User: The target is Altered inheritance of mitochondria protein 41 from Endocarpon pusillum, possibly just one domain of it: MLRCIRQPKCLALRVIRHTSSTSEPTPPLLAKIRNDLKSAMRAKDKSRLNVLRAILSDATNASKGPSPVKTDVQVLALLRKRLAGSKAASEEFAQAKRDDLKAKQDEEIAVMDEYAGQVETVAEEDIATAVEQAYQALKDTAKLNAGMMLKELLRPGGLLNGKAVDGSRVAKMVQEILQSKT

The starting design is a 74-residue minibinder: QFSESVLKNMSLDEAYQYLIGIADKYENDKEMLEKLKESKLIKRFRKLSSKSPDYDGFNYYEDAEIYIDLSISQ

The predicted pose of the binder on its target:
């Protein structure tokens, strides 16, 4: 009568909840997501509900793995990963002439952009300044590569350590400076 | 404590809104919210939800359960 009610995805959500007890500080953005999820459920805002449930599930799953979510920057990374997948799906729906599915996907993209925009991040010019300074600190290093630059920027005491930065922009700027200077 | 008979005259959507309204009423009372989770009211709602197709891939019972859990853990 009902094996479909017991699908693995539903069971996995319940198991995940049991392990998030006391050793995990809750980032402010996750706290907002939890509260906004309740509001979305009351309003039956399906697009927002879908996005917020997915991000909360991702954060819970990640907290059991090698990279637990402890900061708003890490929540931003989860949002951006889903954004990339959703934008790819939206393009696929457009090419398939499925404007109905594209519209639903684009609504979810807009919600994800809304939450990603709430994380205050370091300005692009400040990132560029930090990248230049890390390059100057490391320019005499043999086999200087992007990984060494990123490690220098993010180490304890590094110029971007503890700051909310867009990791993809940092990596892009590191690649650009290495290509232009070497 | 939580009468299941109130659901008799409600649509599934009305019952859902009623349940999350109870969770909001007792949002600062974890003991009462735990009693709600074990109540005949919740069990009745689960049966109502299982008789209806999911809306847009979501299950009303699962959503209500998440809502109550969020209220407990705040």

Where do they meet?

Advisor: At a mostly helical site, where the target's hydrophobic L37, M41 and L49 lie among its positively charged R34, K38, R42, K44, K46 and R53. The binder faces it with helix 2, helix 5 and the loop before helix 5. All structures and binding effects here come from computation, not measurement. Each step is compared with the template, the best design so far.

User: Binder L70, in helix 5, rests against target R34, L37 and K38. What does L70N do?

Advisor: It ranks worse, and no reliable pose emerges. Polar asparagine is probably a poor partner for the target's leucine and the hydrocarbon stems of its basic residues.

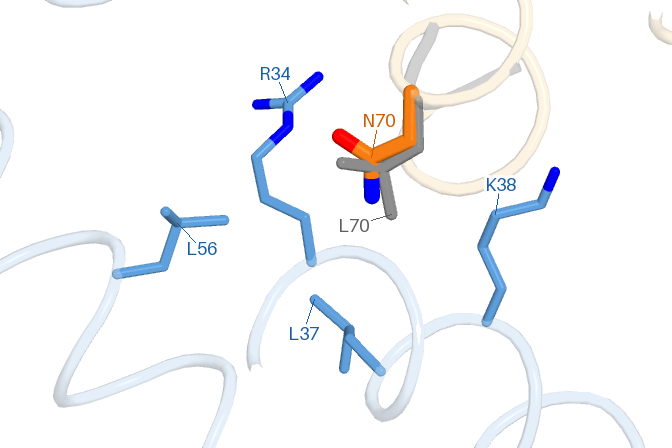
L70N overlaid on the template's pose near target R34, L37, K38 and L56, with the old side chain gray, the new one orange and target residues blue. The close-ups each come from a single predicted structure, whose polar contacts are dashed; the text goes by what most predictions agree on, which may be fewer bonds.

User: Binder loop residue E27 grazes target K38. What about E27G?

Advisor: The ranking hardly moves, so the template stays. Glycine makes no lasting contact, and binder E65 loses its salt bridge to target R14, suggesting that neither interaction matters much here.

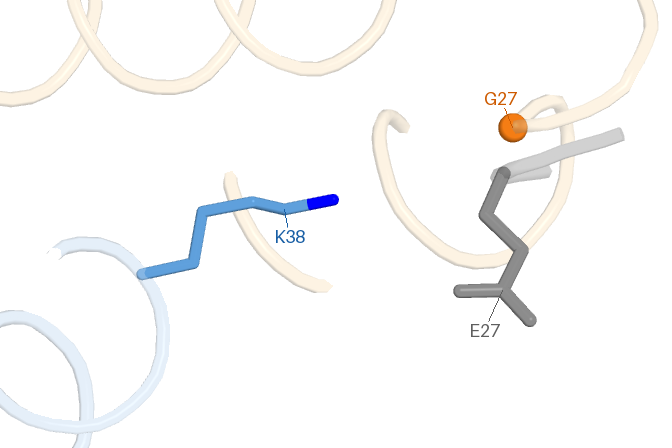
E27G beside target K38.

User: Binder S71, in helix 5, hydrogen-bonds to target K38. How does S71L fare?

Advisor: It ranks far worse, with no dependable placement on the target. Leucine cannot make that side-chain hydrogen bond, and its bulk may crowd the interface.

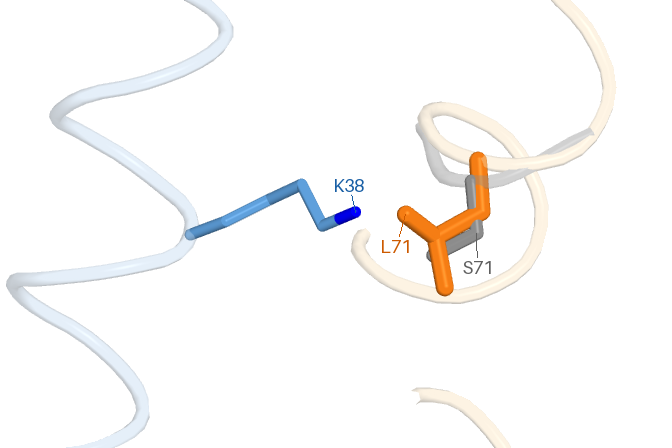
S71L overlaid on the template's pose, with target K38.

User: Binder D13, in helix 2, forms a salt bridge with target K44, while binder loop residue Y55 lies against target K44 and K46. What if D13P and Y55V come together?

Advisor: The result is about level, and neither is kept. Proline only brushes target K44, and valine has no stable contact. Binder F58 also leaves target N50 and R53, and binder E65 leaves target R14. These contacts may be dispensable, though the substitutions could offset each other.

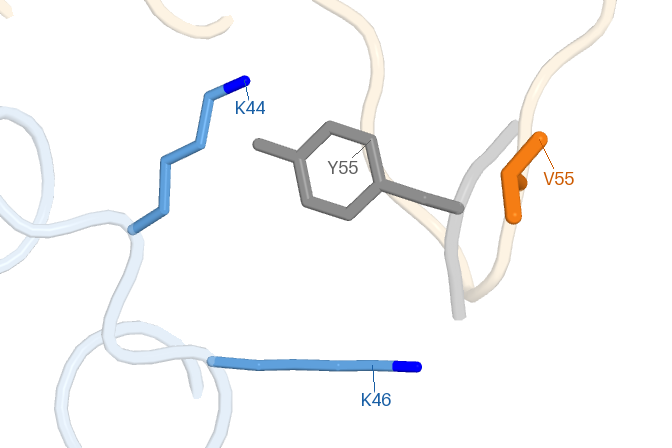
Y55V with target K44 and K46.

User: Binder I20, in helix 2, leans on target R42. What happens with I20L?

Advisor: This ranks better and becomes the template. Leucine still meets target R42, while binder Y16 gains a hydrogen bond to the backbone of target M41 and binder E27 a salt bridge to target K38. Binder E65 loses its bridge to target R14. Moving the side chain's branch outward may let helix 2 settle more snugly.

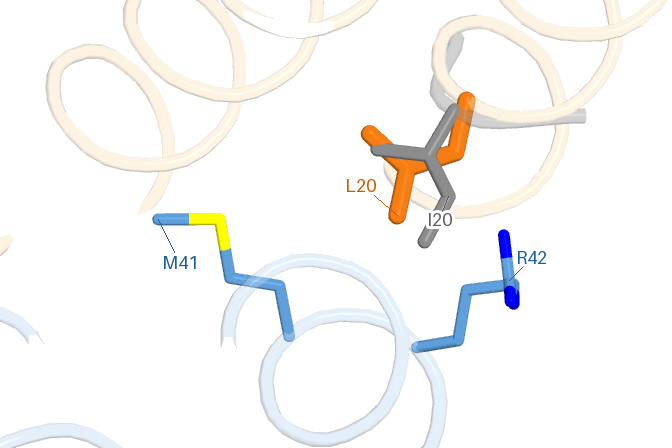
I20L with target M41 and R42.

User: Binder D63, in helix 5, now lightly touches target M41, L49 and R53. And D63N?

Advisor: The variant ranks better and is carried forward. The pose shifts, yet asparagine makes the same light contacts, so they don't explain the gain. A neutral amide may be easier to accommodate beside hydrophobic residues.

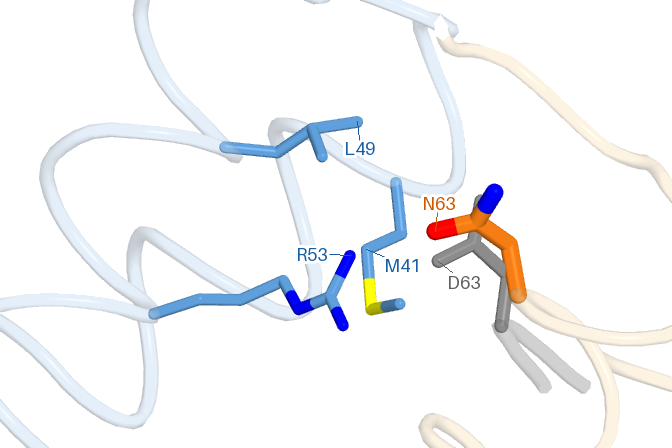
D63N with target M41, L49 and R53.

User: The next step combines G21D, Y55P, I66K and S73A. Binder G21, in helix 2, has no regular partner, and binder Y55 skims target K46. In helix 5, binder I66 sits against target M41 and R53, and binder S73 hydrogen-bonds to target R34. What follows?

Advisor: Together they rank better, and all four enter the template. The aspartate forms a salt bridge with target R42, while proline and alanine make no lasting contact. The lysine lies against target R53 despite their like charges. Binder L20 gains a backbone hydrogen bond to target R42 as binder Y67 loses its bond there, and binder D24 loses a bridge to target K38. The new salt bridge may outweigh the losses, but no substitution can be credited alone.

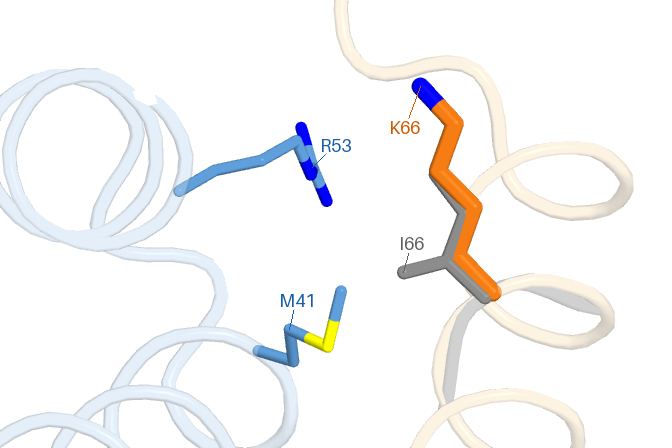
I66K with target M41 and R53, the earlier binder overlaid on the new pose.

User: Binder L48, in helix 4, has no consistent target contact. Does L48M matter?

Advisor: It ranks about the same and is not kept. Methionine also stays off the target, and probably serves similarly in the binder's fold.

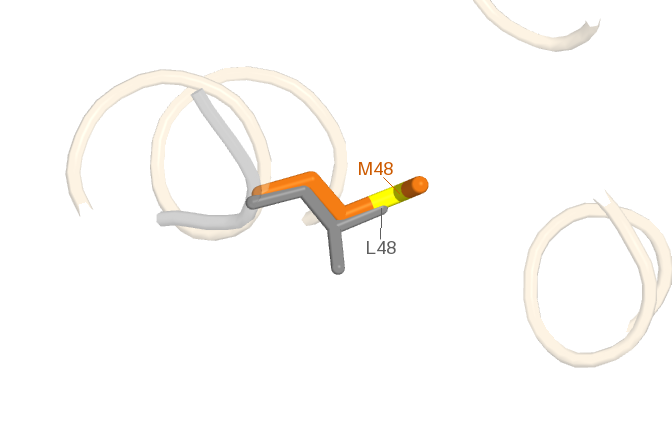
L48M, with no target residue close enough to draw.

User: And R46K, at another binder helix 4 position without a target partner?

Advisor: Essentially a tie, leaving the template as it is. Lysine preserves the charge away from the interface, which likely explains it.

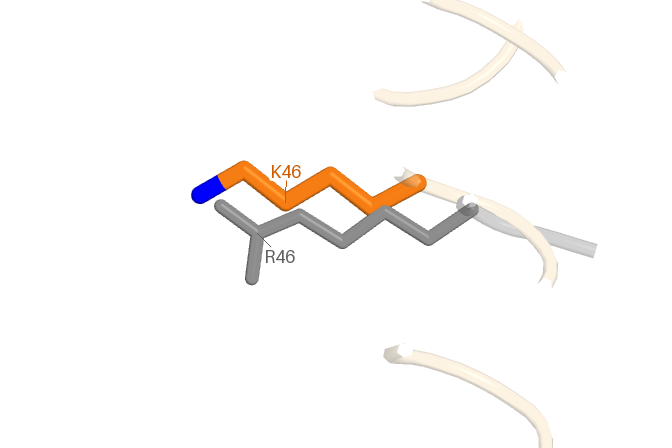
R46K, with no target residue in range.

User: Binder D24, in helix 2, has a salt bridge with target R42. How about D24E?

Advisor: That ranks worse, so aspartate stays. Glutamate keeps the bridge and reaches target K38, but among other rearrangements, binder L20 loses its backbone bond to target R42 and binder L70 leaves target R34 and L37. The extra length may nudge the binder out of position.

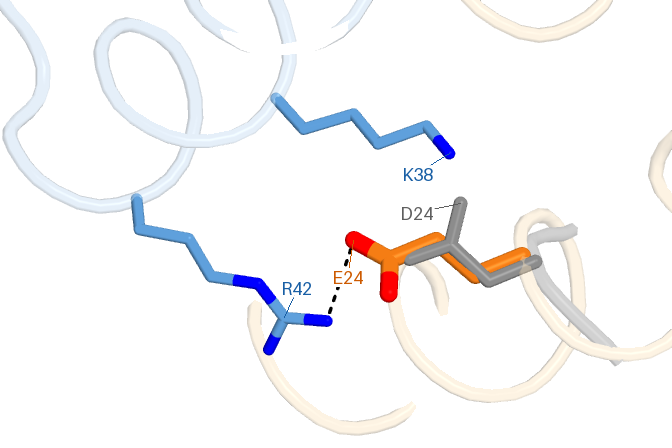
D24E with target K38 and R42, the template overlaid on the new pose.

User: Suppose D24E, at that same bridge, comes with L12V, at a binder helix 2 position that doesn't engage the target?

Advisor: The pair also ranks worse than the template. Valine finds no partner and glutamate retains the bridge, while binder L70 trades target R34 for target M41. D24E is the likelier cause, since it lowers the ranking by itself.

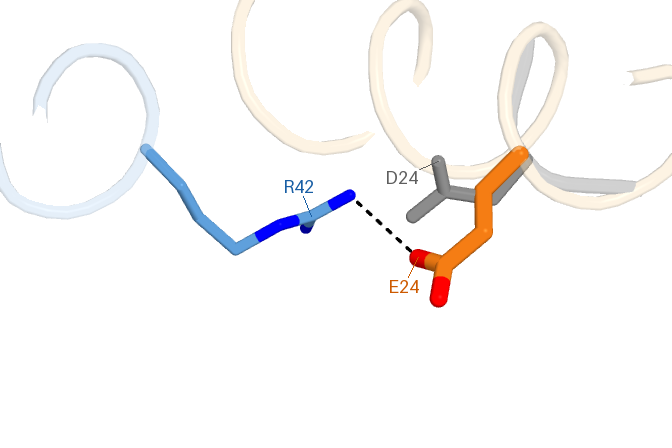
D24E with target R42, the template overlaid on the new pose.

User: In binder helix 2, Y16 lies against target M41 and K44 and bonds to the former's backbone, while Q17 hydrogen-bonds to target R42. Binder Y67, in helix 5, covers target K38 and M41, and binder loop residue N28 has no stable contact. What do Y16H, Q17N, N28F and Y67K do together?

Advisor: The design ranks far worse and has no trustworthy pose. Removing both tyrosines around target M41 and adding positive charge at a basic site are plausible causes, but their effects can't be separated from the rest.

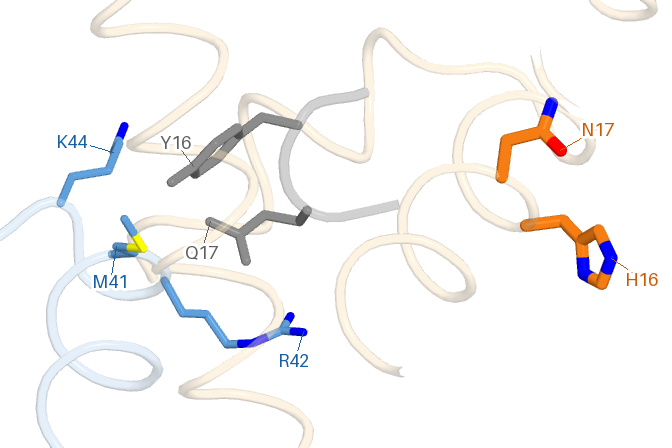
Y16H and Q17N overlaid on the template's pose, with target M41, R42 and K44.

User: Binder loop residue N59 makes no persistent target contact. What comes of N59D?

Advisor: Little changes in the ranking, and the template stands. Aspartate finds no partner either, suggesting that extra negative charge needs the right placement to help.

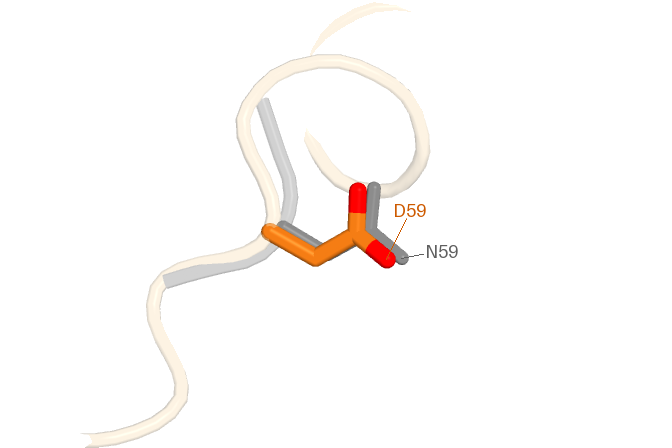
N59D, with no target residue near enough to show.

User: Neither binder L41, in helix 4, nor binder A64, in helix 5, steadily touches the target. What about L41I with A64I?

Advisor: This combination ranks better and becomes the template. Binder I41 stays off the target, while binder I64 just reaches target M41. Binder L20 now meets that methionine too, and binder D24 rests on target K38, though binder Y67 leaves target K38 and binder L70 leaves target R34. Fuller enclosure of the methionine may help, as may changed packing within the binder; neither substitution is tested alone.

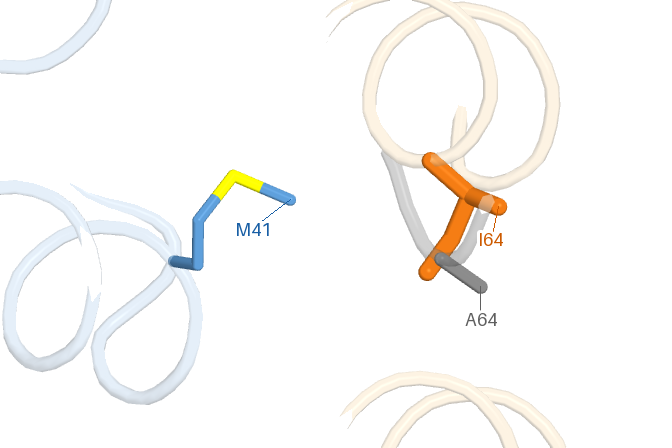
A64I beside target M41.

User: Binder E65, in helix 5, has no regular target partner in this template. How does E65I do?

Advisor: It ranks worse, so glutamate remains. Isoleucine makes no lasting contact either. Binder Y67 and L70 gain some packing, but binder Y16 slips off target K44 and binder L20 off target M41. The cause is unclear, though losing negative charge near a basic site or placing a β-branched residue in the helix could contribute.

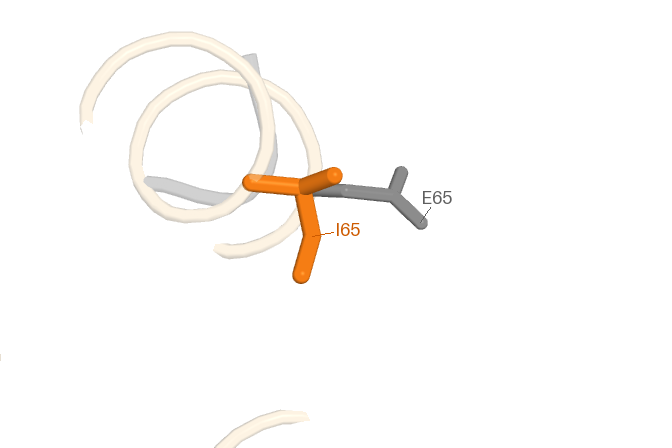
E65I, with the template overlaid on the new pose and no target residue close enough to draw.

User: Which design is best overall?

Advisor: The one carrying I20L, G21D, L41I, Y55P, D63N, A64I, I66K and S73A, which ranks far better than the start: QFSESVLKNMSLDEAYQYLLDIADKYENDKEMLEKLKESKIIKRFRKLSSKSPDPDGFNYYENIEKYIDLSIAQ

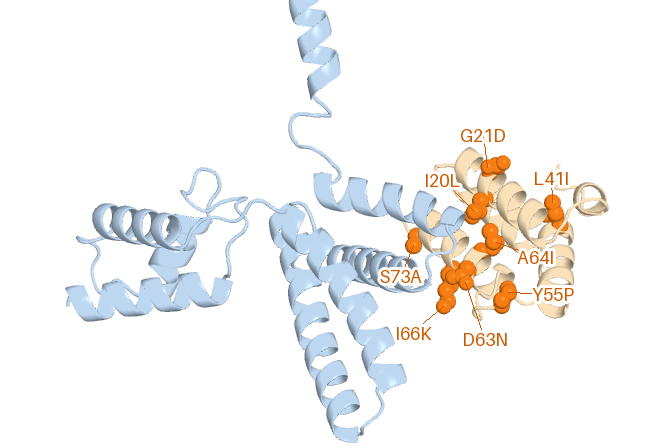
The whole final complex, with the target pale blue, the binder pale orange and side chains that differ from the start as orange spheres.

User: What does this target want from a binder?

Advisor: The predictions favor hydrophobic and aromatic side chains around target M41, supplied by binder Y16, L20 and Y67, with leucine preferred to isoleucine at position 20. Around that patch they favor well-placed acids: binder D21 and D24 pair with target R42, and binder E27 with target K38. Binder D13 pairs with target K44, though it and binder E27 appear replaceable in the starting design.

In binder helix 5, they favor neutral N63, which ends up hydrogen-bonded to target R53, along with hydrophobic L70 and small, polar S71. On the binder, they disfavor a longer acid at 24, isoleucine at 65, asparagine at 70, leucine at 71, and the combined change that strips away Y16 and Y67.